# Fitting an antibody to a polyhydroxyalkanoic acid system protein

The target is a polyhydroxyalkanoic acid system protein from Bradymonadales. The site addressed here, by an antibody Fv, spans helix, loop and strand, with hydrophobic side chains lying near several lysines.

Target sequence: MSDISIKRPHGMNTEEAKAKVHGIVADIEGEFPSLVNNISWNDDKSHAKVKGKGFTGQFQVTDSDVMIDIDLSLFARPFKGKVEERIVSRMSEYFG

Starting design: VH: QITLKESGPTLVKPTQTLTLTCTVSGFSLTDTLIHWIRQPPGKALEWLGVIYNPRYIVYNAAFMSRLTITKDNSKNQVVLTMNNMDPVDTATYYCARLTFEYFILDYWGQGTLVTVSS VL: DIQMTQSPSSLSASVGDRVTITCKASQDIEDNLAWYQQKPGKAPKLLIYDATKRFTGVPDRFSGSGYGTDFTFTISSLQPEDIATYFCQQFGKANPTFGQGTKLEIK

Predicted starting complex, target first:
Amino acid sequence: MSDISIKRPHGMNTEEAKAKVHGIVADIEGEFPSLVNNISWNDDKSHAKVKGKGFTGQFQVTDSDVMIDIDLSLFARPFKGKVEERIVSRMSEYFG
Amino acid sequence: QITLKESGPTLVKPTQTLTLTCTVSGFSLTDTLIHWIRQPPGKALEWLGVIYNPRYIVYNAAFMSRLTITKDNSKNQVVLTMNNMDPVDTATYYCARLTFEYFILDYWGQGTLVTVSS
Amino acid sequence: DIQMTQSPSSLSASVGDRVTITCKASQDIEDNLAWYQQKPGKAPKLLIYDATKRFTGVPDRFSGSGYGTDFTFTISSLQPEDIATYFCQQFGKANPTFGQGTKLEIK
Repeated sequence: MSDISIKRPHGMNTEEAKAKVHGIVADIEGEFPSLVNNISWNDDKSHAKVKGKGFTGQFQVTDSDVMIDIDLSLFARPFKGKVEERIVSRMSEYFG
Repeated sequence: QITLKESGPTLVKPTQTLTLTCTVSGFSLTDTLIHWIRQPPGKALEWLGVIYNPRYIVYNAAFMSRLTITKDNSKNQVVLTMNNMDPVDTATYYCARLTFEYFILDYWGQGTLVTVSS
Repeated sequence: DIQMTQSPSSLSASVGDRVTITCKASQDIEDNLAWYQQKPGKAPKLLIYDATKRFTGVPDRFSGSGYGTDFTFTISSLQPEDIATYFCQQFGKANPTFGQGTKLEIK
């Protein structure tokens, strides 16, 4: 079970939602370049797997929802609230 | 400038309790993990434990029955308490920091040698 | 705990030599490995993090390589000031654990 799990309806077409999630992932990578090791997108760019120091994450877009799941290592778990708050903030910036 | 400095007694008798203070400056203690690590003379470093806040403290299982780590952000201090000291606990004790943004032990104190003998 | 086995335990080399030290983890730690330099009576200084990345201000003669369980630290051209003990450390998968160190001396 993931340490952070967010599911939110996006209320738009799927390609628009994908573009917004790409923006969120890019912003996270730019904000924490020493922590993000790898970002792997599937073929239709509806699913990103993010690996980094102290965490792994999945960002998914369906026809109706954006889903984010993040697992934190032992020493990263104290930062769960800060991580969740930043993701929720980015979601609000992109999806309203 | 980022600094950490360990302070406390340099000589402790067997069975006594050791209390060491790590005083930091140049960064916010609130958002950092502070690790305690020791090095017995001529031996490898041993990790003792880490504190972020009162809800997030992790101790090395080998020492956890004897260790308490506390943190006072307003004083920029982290305190290690180790009960029932024994001559094998003679070591140089270090504190070191880790921040989420970099997730490495980037700065260490100079260390303090604690000798445990009668 | 993840055991870190370092070799050799000591090493003697001449100025200008290429020096190689290895570290083996008892399980896969990906690139979560750091190399430190420690001079007598001093705190460890971070040289390499994430197995391959030099920390700020570290001369480029110091390098690291490896992934998974087998890691290598290299000094490309040994300098007199490089006399120290060098050790590896795993971080990020479990409790930090350290290699036993390699004492480097210059002939």

All structures and changes in binding described here are computed, and none has been measured. Residues are numbered sequentially along each chain. Each design is built on, and compared with, the best so far, called the reference.

## CDR-H1 and the light-chain loops

What happens with heavy-chain D31F and light-chain G92Y? The aspartate forms a salt bridge with target K82, while the glycine has no consistent contact.

Result: Predicted binding is weaker, and the reference stays. The complex cannot be modelled reliably, so the loss of the charge pair is only a possible cause.

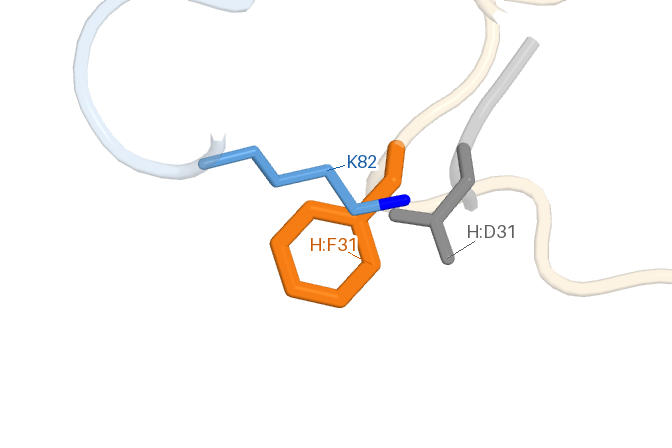
Heavy-chain D31F beside target K82, with the old side chain gray, the new one orange and the target blue. Each close-up shows one of several predicted models, with close polar atoms joined by dashes; the text follows the consensus of the predictions, so the two can differ.

How do light-chain N32D and Y49S fare? N32 lies against target K53 and hydrogen-bonds to it, whereas Y49 has no regular partner.

Result: Predicted affinity increases, and this becomes the reference. D32 makes no lasting contact, and S49 only grazes target K53. Heavy-chain H35 now meets target F75, while heavy-chain E101 loses its backbone hydrogen bond to target S34. These contacts do not clearly explain the gain.

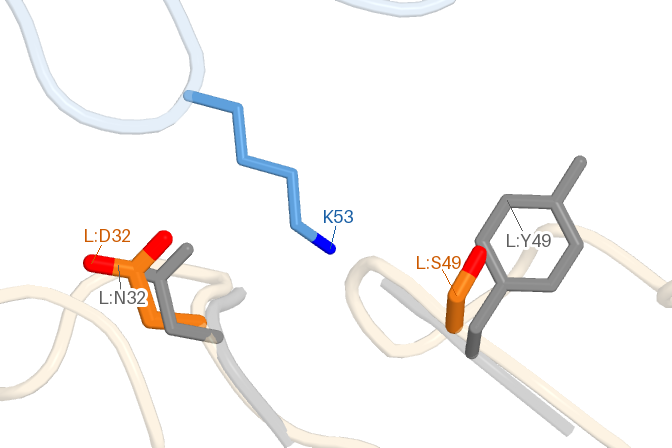
Light-chain Y49S and N32D with target K53.

What follows from heavy-chain L33V with light-chain P96K? Both original residues rest against target F75, and the leucine also reaches target F79.

Result: The design scores far below the reference and has no dependable binding geometry. Shortening one hydrophobic side chain and putting a charge beside target F75 could each be costly.

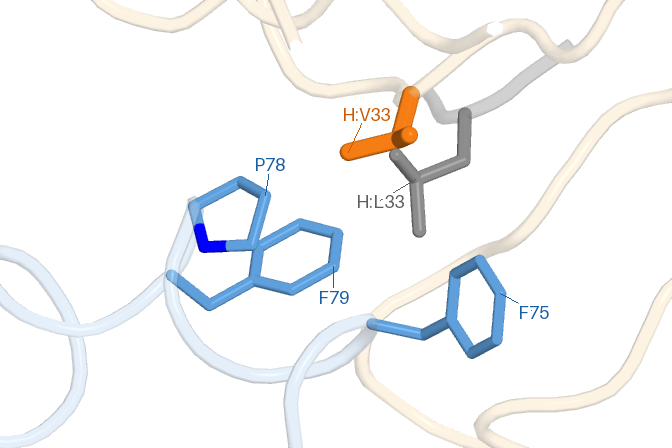
Heavy-chain L33V with target F75, P78 and F79.

What about heavy-chain D31W and V58L? D31 contacts target K82 and pairs with its charge, while V58 touches target L74.

Result: The pair is predicted to impair binding and is dropped. W31 still lies against target K82, without the salt bridge, and L58 reaches target L74 and F75. Heavy-chain Y56 loses its hydrogen bond to the target L74 backbone, and heavy-chain L98 leaves target F79. The added bulk apparently fails to repay these losses.

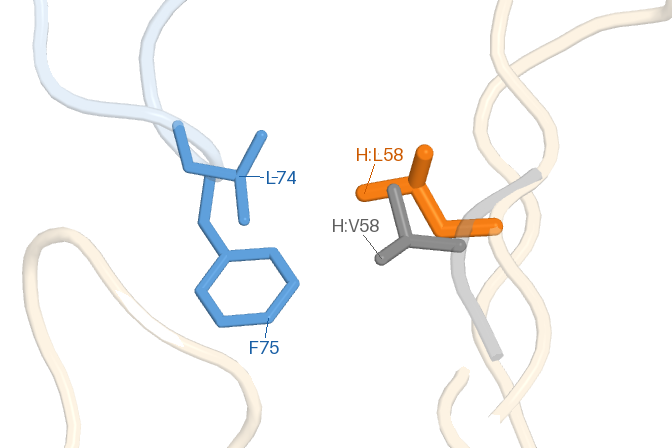
Heavy-chain V58L with target L74 and F75.

How does the interface respond to heavy-chain E101L with light-chain F91D and P96W? The glutamate skims target S34 and L35, and both light-chain residues contact target F75.

Result: Predicted binding is essentially unchanged, so the reference stands. L101 meets target F32, D91 forms a salt bridge with target K53, and W96 keeps the contact with target F75. Light-chain K53 gains a hydrogen bond to the target S34 backbone, but heavy-chain F100 loses target L35. Gains and losses may cancel.

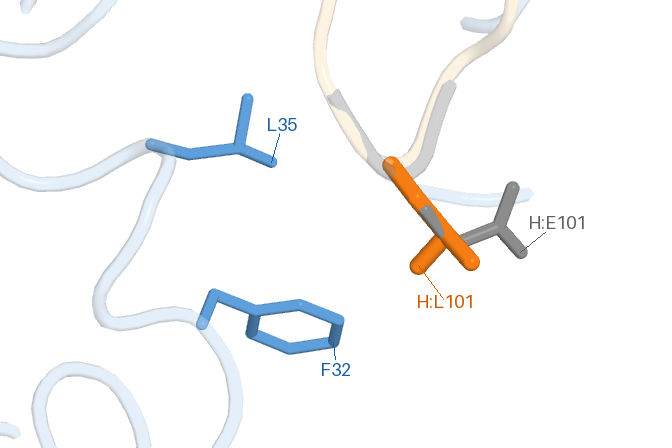
Heavy-chain E101L with target F32 and L35.

## The aromatic residues of CDR-H2 and CDR-H3

What do heavy-chain D31N and Y52R do alongside light-chain S49R? D31 is salt-bridged to target K82, Y52 sits against target P78, and S49 brushes target K53.

Result: Predicted affinity decreases sharply, and the antibody's placement becomes uncertain. All three substitutions make it more positive near a lysine-bearing site, and one removes a ring from the target proline. Either effect could contribute.

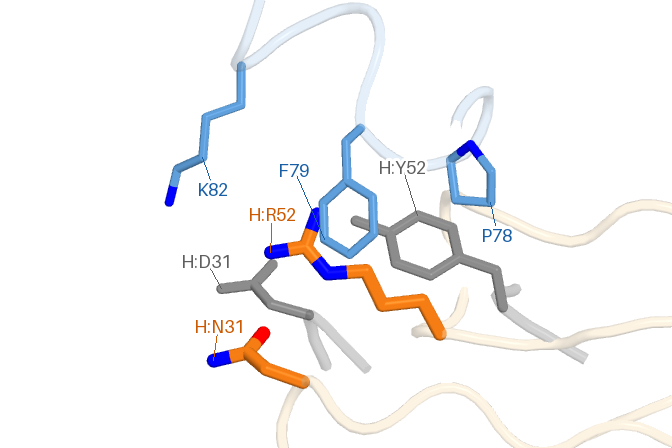
Heavy-chain Y52R and D31N with target P78, F79 and K82.

Where do heavy-chain Y56V and F100D, plus light-chain P96I, lead? Y56 touches target P78 and hydrogen-bonds to the target L74 backbone. F100 nestles among target F32, L35, F79 and V83, and P96 meets target F75.

Result: Predicted binding is much weaker, with no trustworthy model of the complex. Burying aspartate among hydrophobic residues is expensive, which makes F100D the leading suspect, though its effect is not isolated.

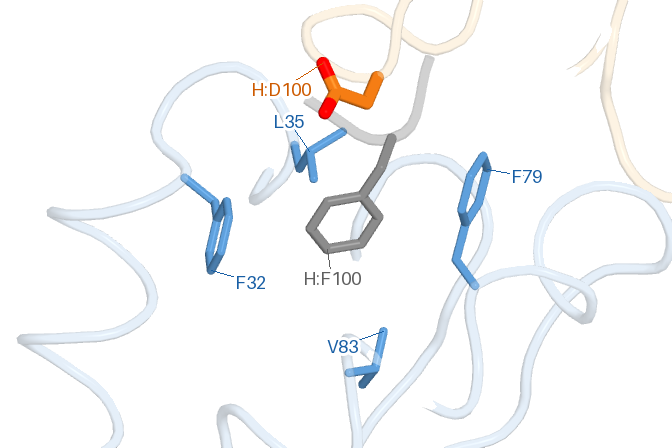
Heavy-chain F100D, laid onto the earlier design's pose, with target F32, L35, F79 and V83.

And heavy-chain Y52V with F100V? The tyrosine covers target P78, and the phenylalanine spans target F32, L35, F79 and V83.

Result: The modelled interface deteriorates, and the reference is retained. V52 contacts target P78 and F79, but V100 keeps only target F79, which heavy-chain L98 no longer touches. Valine is hydrophobic, yet it seems too short to fill the space at position 100.

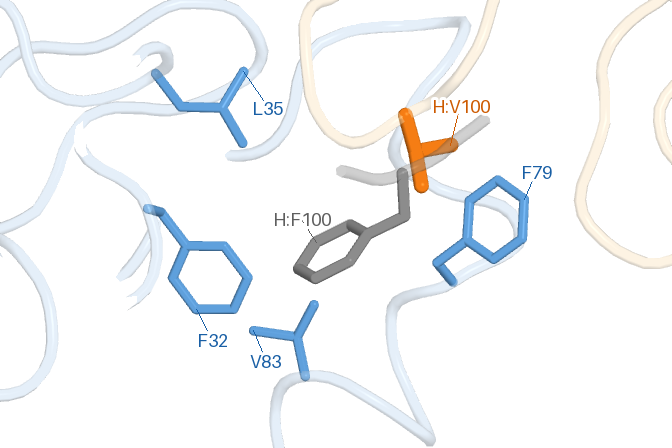
Heavy-chain F100V with target F32, L35, F79 and V83.

## Where CDR-H3 meets the light chain

What comes of heavy-chain F103L with light-chain S49Y and F91D? F103 contacts target K53, G54, F75 and A76. S49 lightly touches target K53, and F91 leans on target F75.

Result: The modelled interface improves, and all three substitutions carry forward. L103 fits against target L35, K53, A76 and F79, D91 forms a salt bridge with target K53, and Y49 grazes target S34. Heavy-chain L98 moves from target F79 to F75, heavy-chain E101 regains its backbone bond to target S34, and light-chain D50 hydrogen-bonds to target N37. The same salt bridge appeared earlier without a net gain, so the repacking may matter too.

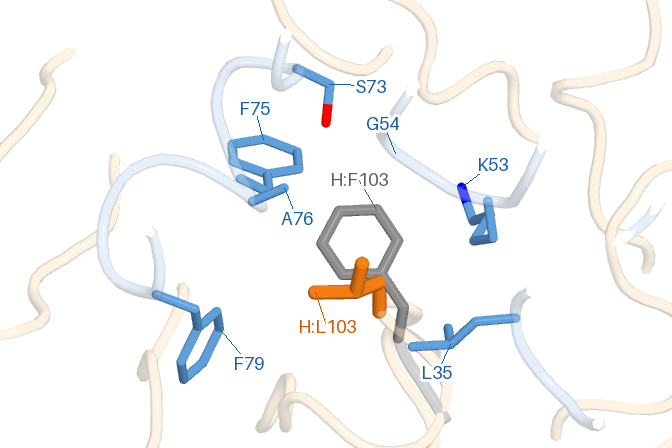
Heavy-chain F103L with target L35, K53, G54, S73, F75, A76 and F79.

How do heavy-chain L98Y and T99F combine with light-chain Y49H? L98 contacts target F75, while T99 and Y49 only just reach target F79 and S34, respectively.

Result: This design scores well below the reference. Y98 keeps target F75, but F99 and H49 find no stable partner. Although heavy-chain D31 regains its salt bridge to target K82, heavy-chain F100 loses target F32, L35 and K82. The two new heavy-chain rings may push this neighbor out of position.

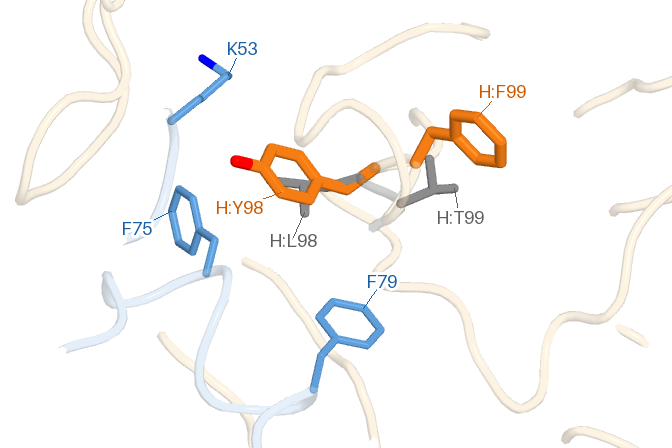
Heavy-chain L98Y and T99F with target K53, F75 and F79.

What is the effect of heavy-chain Y56F, F100L and L103W? Y56 engages target P78 and the L74 backbone, F100 contacts target F32, L35, F79, K82 and V83, and L103 meets target L35, K53, A76 and F79.

Result: Predicted affinity decreases greatly, and the antibody shifts on the target. F56 takes over much of F100's former patch, L100 moves to target K53, and W103 spreads across target L35, K53, G54, S73, F75 and A76. Losses include the salt bridge from light-chain D31 to target K51. Less bulk at 100 and more at 103 plausibly forces a poorer fit.

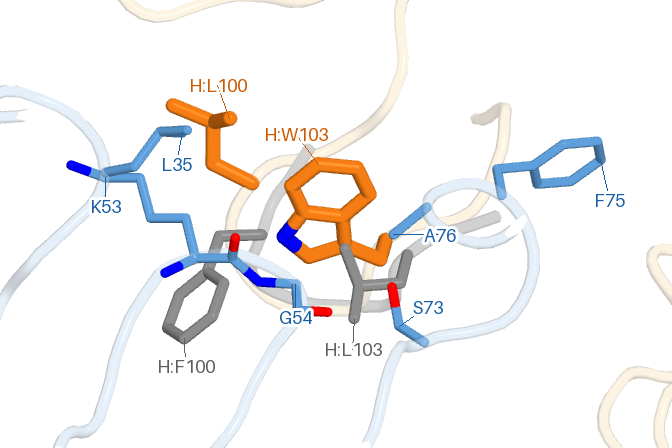
Heavy-chain L103W and F100L, with the old binder laid onto the new pose, near target L35, K53, G54, S73, F75 and A76.

## CDR-H2, CDR-L2 and the surrounding contacts

What if heavy-chain Y56F comes with light-chain D32N and D50R? Y56 touches target P78 and bonds to the target L74 backbone. D32 skims target K53, while D50 rests against it and hydrogen-bonds to target N37.

Result: Predicted binding is stronger, making this the new reference. F56 contacts target L74 and P78, R50 lies along target K53, and N32 grazes that lysine. Heavy-chain I104 loses target K53, light-chain D31 its salt bridge to target K51, and light-chain K53 its hydrogen bond to target N37. Phenylalanine may suit its nonpolar neighbors, but with these losses the gain is hard to explain.

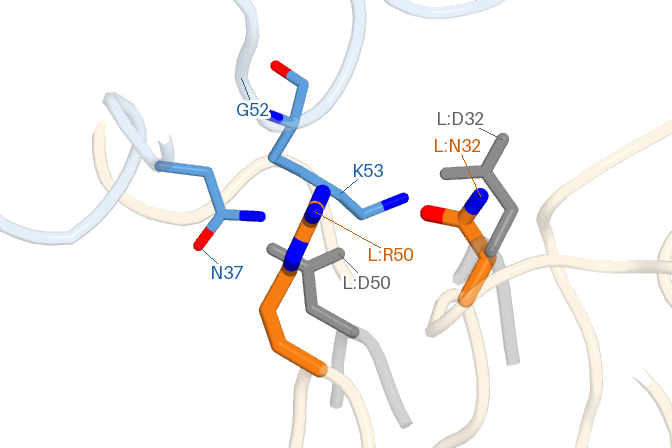
Light-chain D50R and D32N with target N37, G52 and K53.

How does heavy-chain F56Y perform with light-chain N32G and R50P? F56 sits on target L74 and P78, and both light-chain residues reach target K53, N32 only faintly.

Result: The combination is predicted to impair binding severely. Contacts offer little explanation: these all persist, Y56 restores the bond to the target L74 backbone, and light-chain Y49 gains target K53. Flexible glycine and rigid proline may disturb the loop backbones.

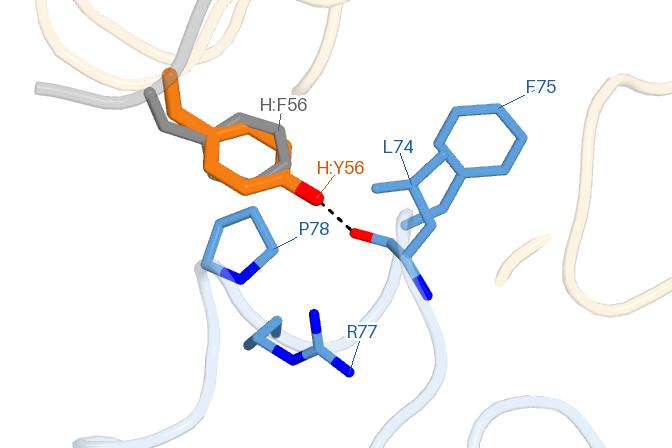
Heavy-chain F56Y with target L74, F75, R77 and P78.

What do heavy-chain F56V and L103N bring with light-chain D91P? F56 covers target L74 and P78, L103 contacts target L35, K53, A76 and F79, and D91 pairs with the charge of target K53.

Result: Predicted binding is far weaker, and no reliable arrangement emerges. Removing a ring, a hydrophobic leucine and a salt bridge together probably strips away too much support.

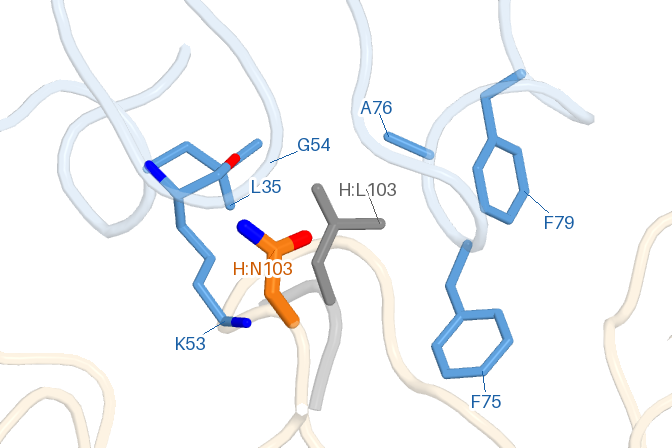
Heavy-chain L103N, laid onto the earlier design's pose, with target L35, K53, G54, F75, A76 and F79.

What happens with heavy-chain D31S and Y102R plus light-chain N32D? Heavy-chain D31 now merely brushes target F79, Y102 rests on target S34, and N32 skims target K53.

Result: The design scores about level with the reference, which is kept. S31 still brushes target F79, R102 lightly meets target S34, L35 and K53, and D32 forms a salt bridge with target K53. Heavy-chain D31 may be dispensable here because its salt bridge is already absent.

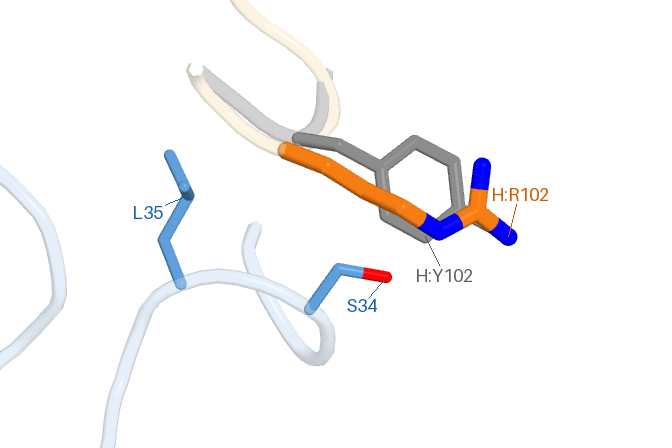
Heavy-chain Y102R with target S34 and L35.

How do heavy-chain L33I and T99L fare with light-chain R50N? L33 contacts target F75, P78 and F79, T99 grazes target F79, and R50 lies against target K53.

Result: The modelled interface deteriorates markedly. L99 has no persistent contact, and N50 only skims target S34, N37 and K53. Heavy-chain I33, W47 and V50 all lose target F75, although heavy-chain L103 gains it. Heavy-chain F56 trades target L74 for R77, and W47 picks up that leucine. A disrupted pocket around target F75 is a plausible cause.

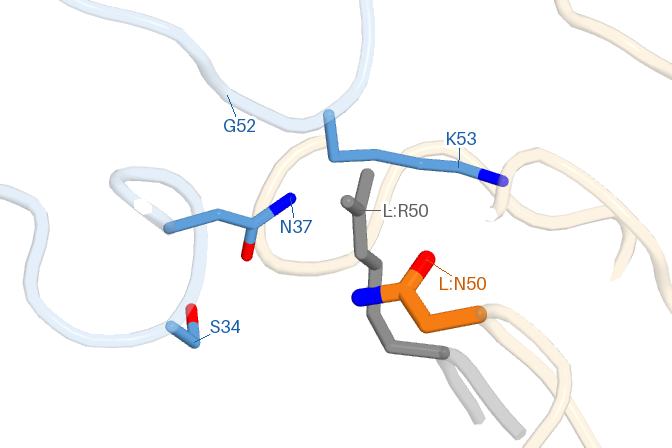
Light-chain R50N with target S34, N37, G52 and K53.

## The whole interface

The best design carries heavy-chain Y56F and F103L with light-chain D50R and F91D, light-chain positions 32 and 49 having returned to their starting residues. Its predicted binding is far stronger than the starting design's, and its interface is modelled with confidence.

Final design: VH: QITLKESGPTLVKPTQTLTLTCTVSGFSLTDTLIHWIRQPPGKALEWLGVIYNPRFIVYNAAFMSRLTITKDNSKNQVVLTMNNMDPVDTATYYCARLTFEYLILDYWGQGTLVTVSS VL: DIQMTQSPSSLSASVGDRVTITCKASQDIEDNLAWYQQKPGKAPKLLIYRATKRFTGVPDRFSGSGYGTDFTFTISSLQPEDIATYFCQQDGKANPTFGQGTKLEIK

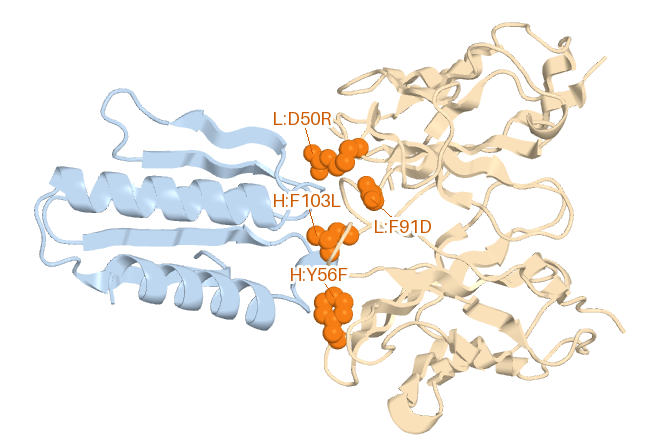
The final complex, with the target pale blue, the binder pale orange and side chains that differ from the start as orange spheres.

The predictions favor a closely fitted hydrophobic center. At heavy-chain 100, phenylalanine spans target F32, L35, F79, K82 and V83, and every design that replaces it scores lower, always alongside other substitutions. Leucine appears to suit heavy-chain 103. Heavy-chain L33, H35, W47, V50 and L98 join light-chain P96 around target F75, while rings at heavy-chain 52 and 56 cover target P78.

At the polar edge, the favored design pairs light-chain D91 with target K53 and light-chain E30 with target K51. Charge matching alone is an incomplete guide, since light-chain R50 also sits against target K53, and an added salt bridge need not raise predicted affinity.

The predictions argue against small or polar residues in the hydrophobic center, extra bulk at heavy-chain 98 and 99, and new glycines or prolines in the light-chain loops, though each warning rests on substitutions made in combination.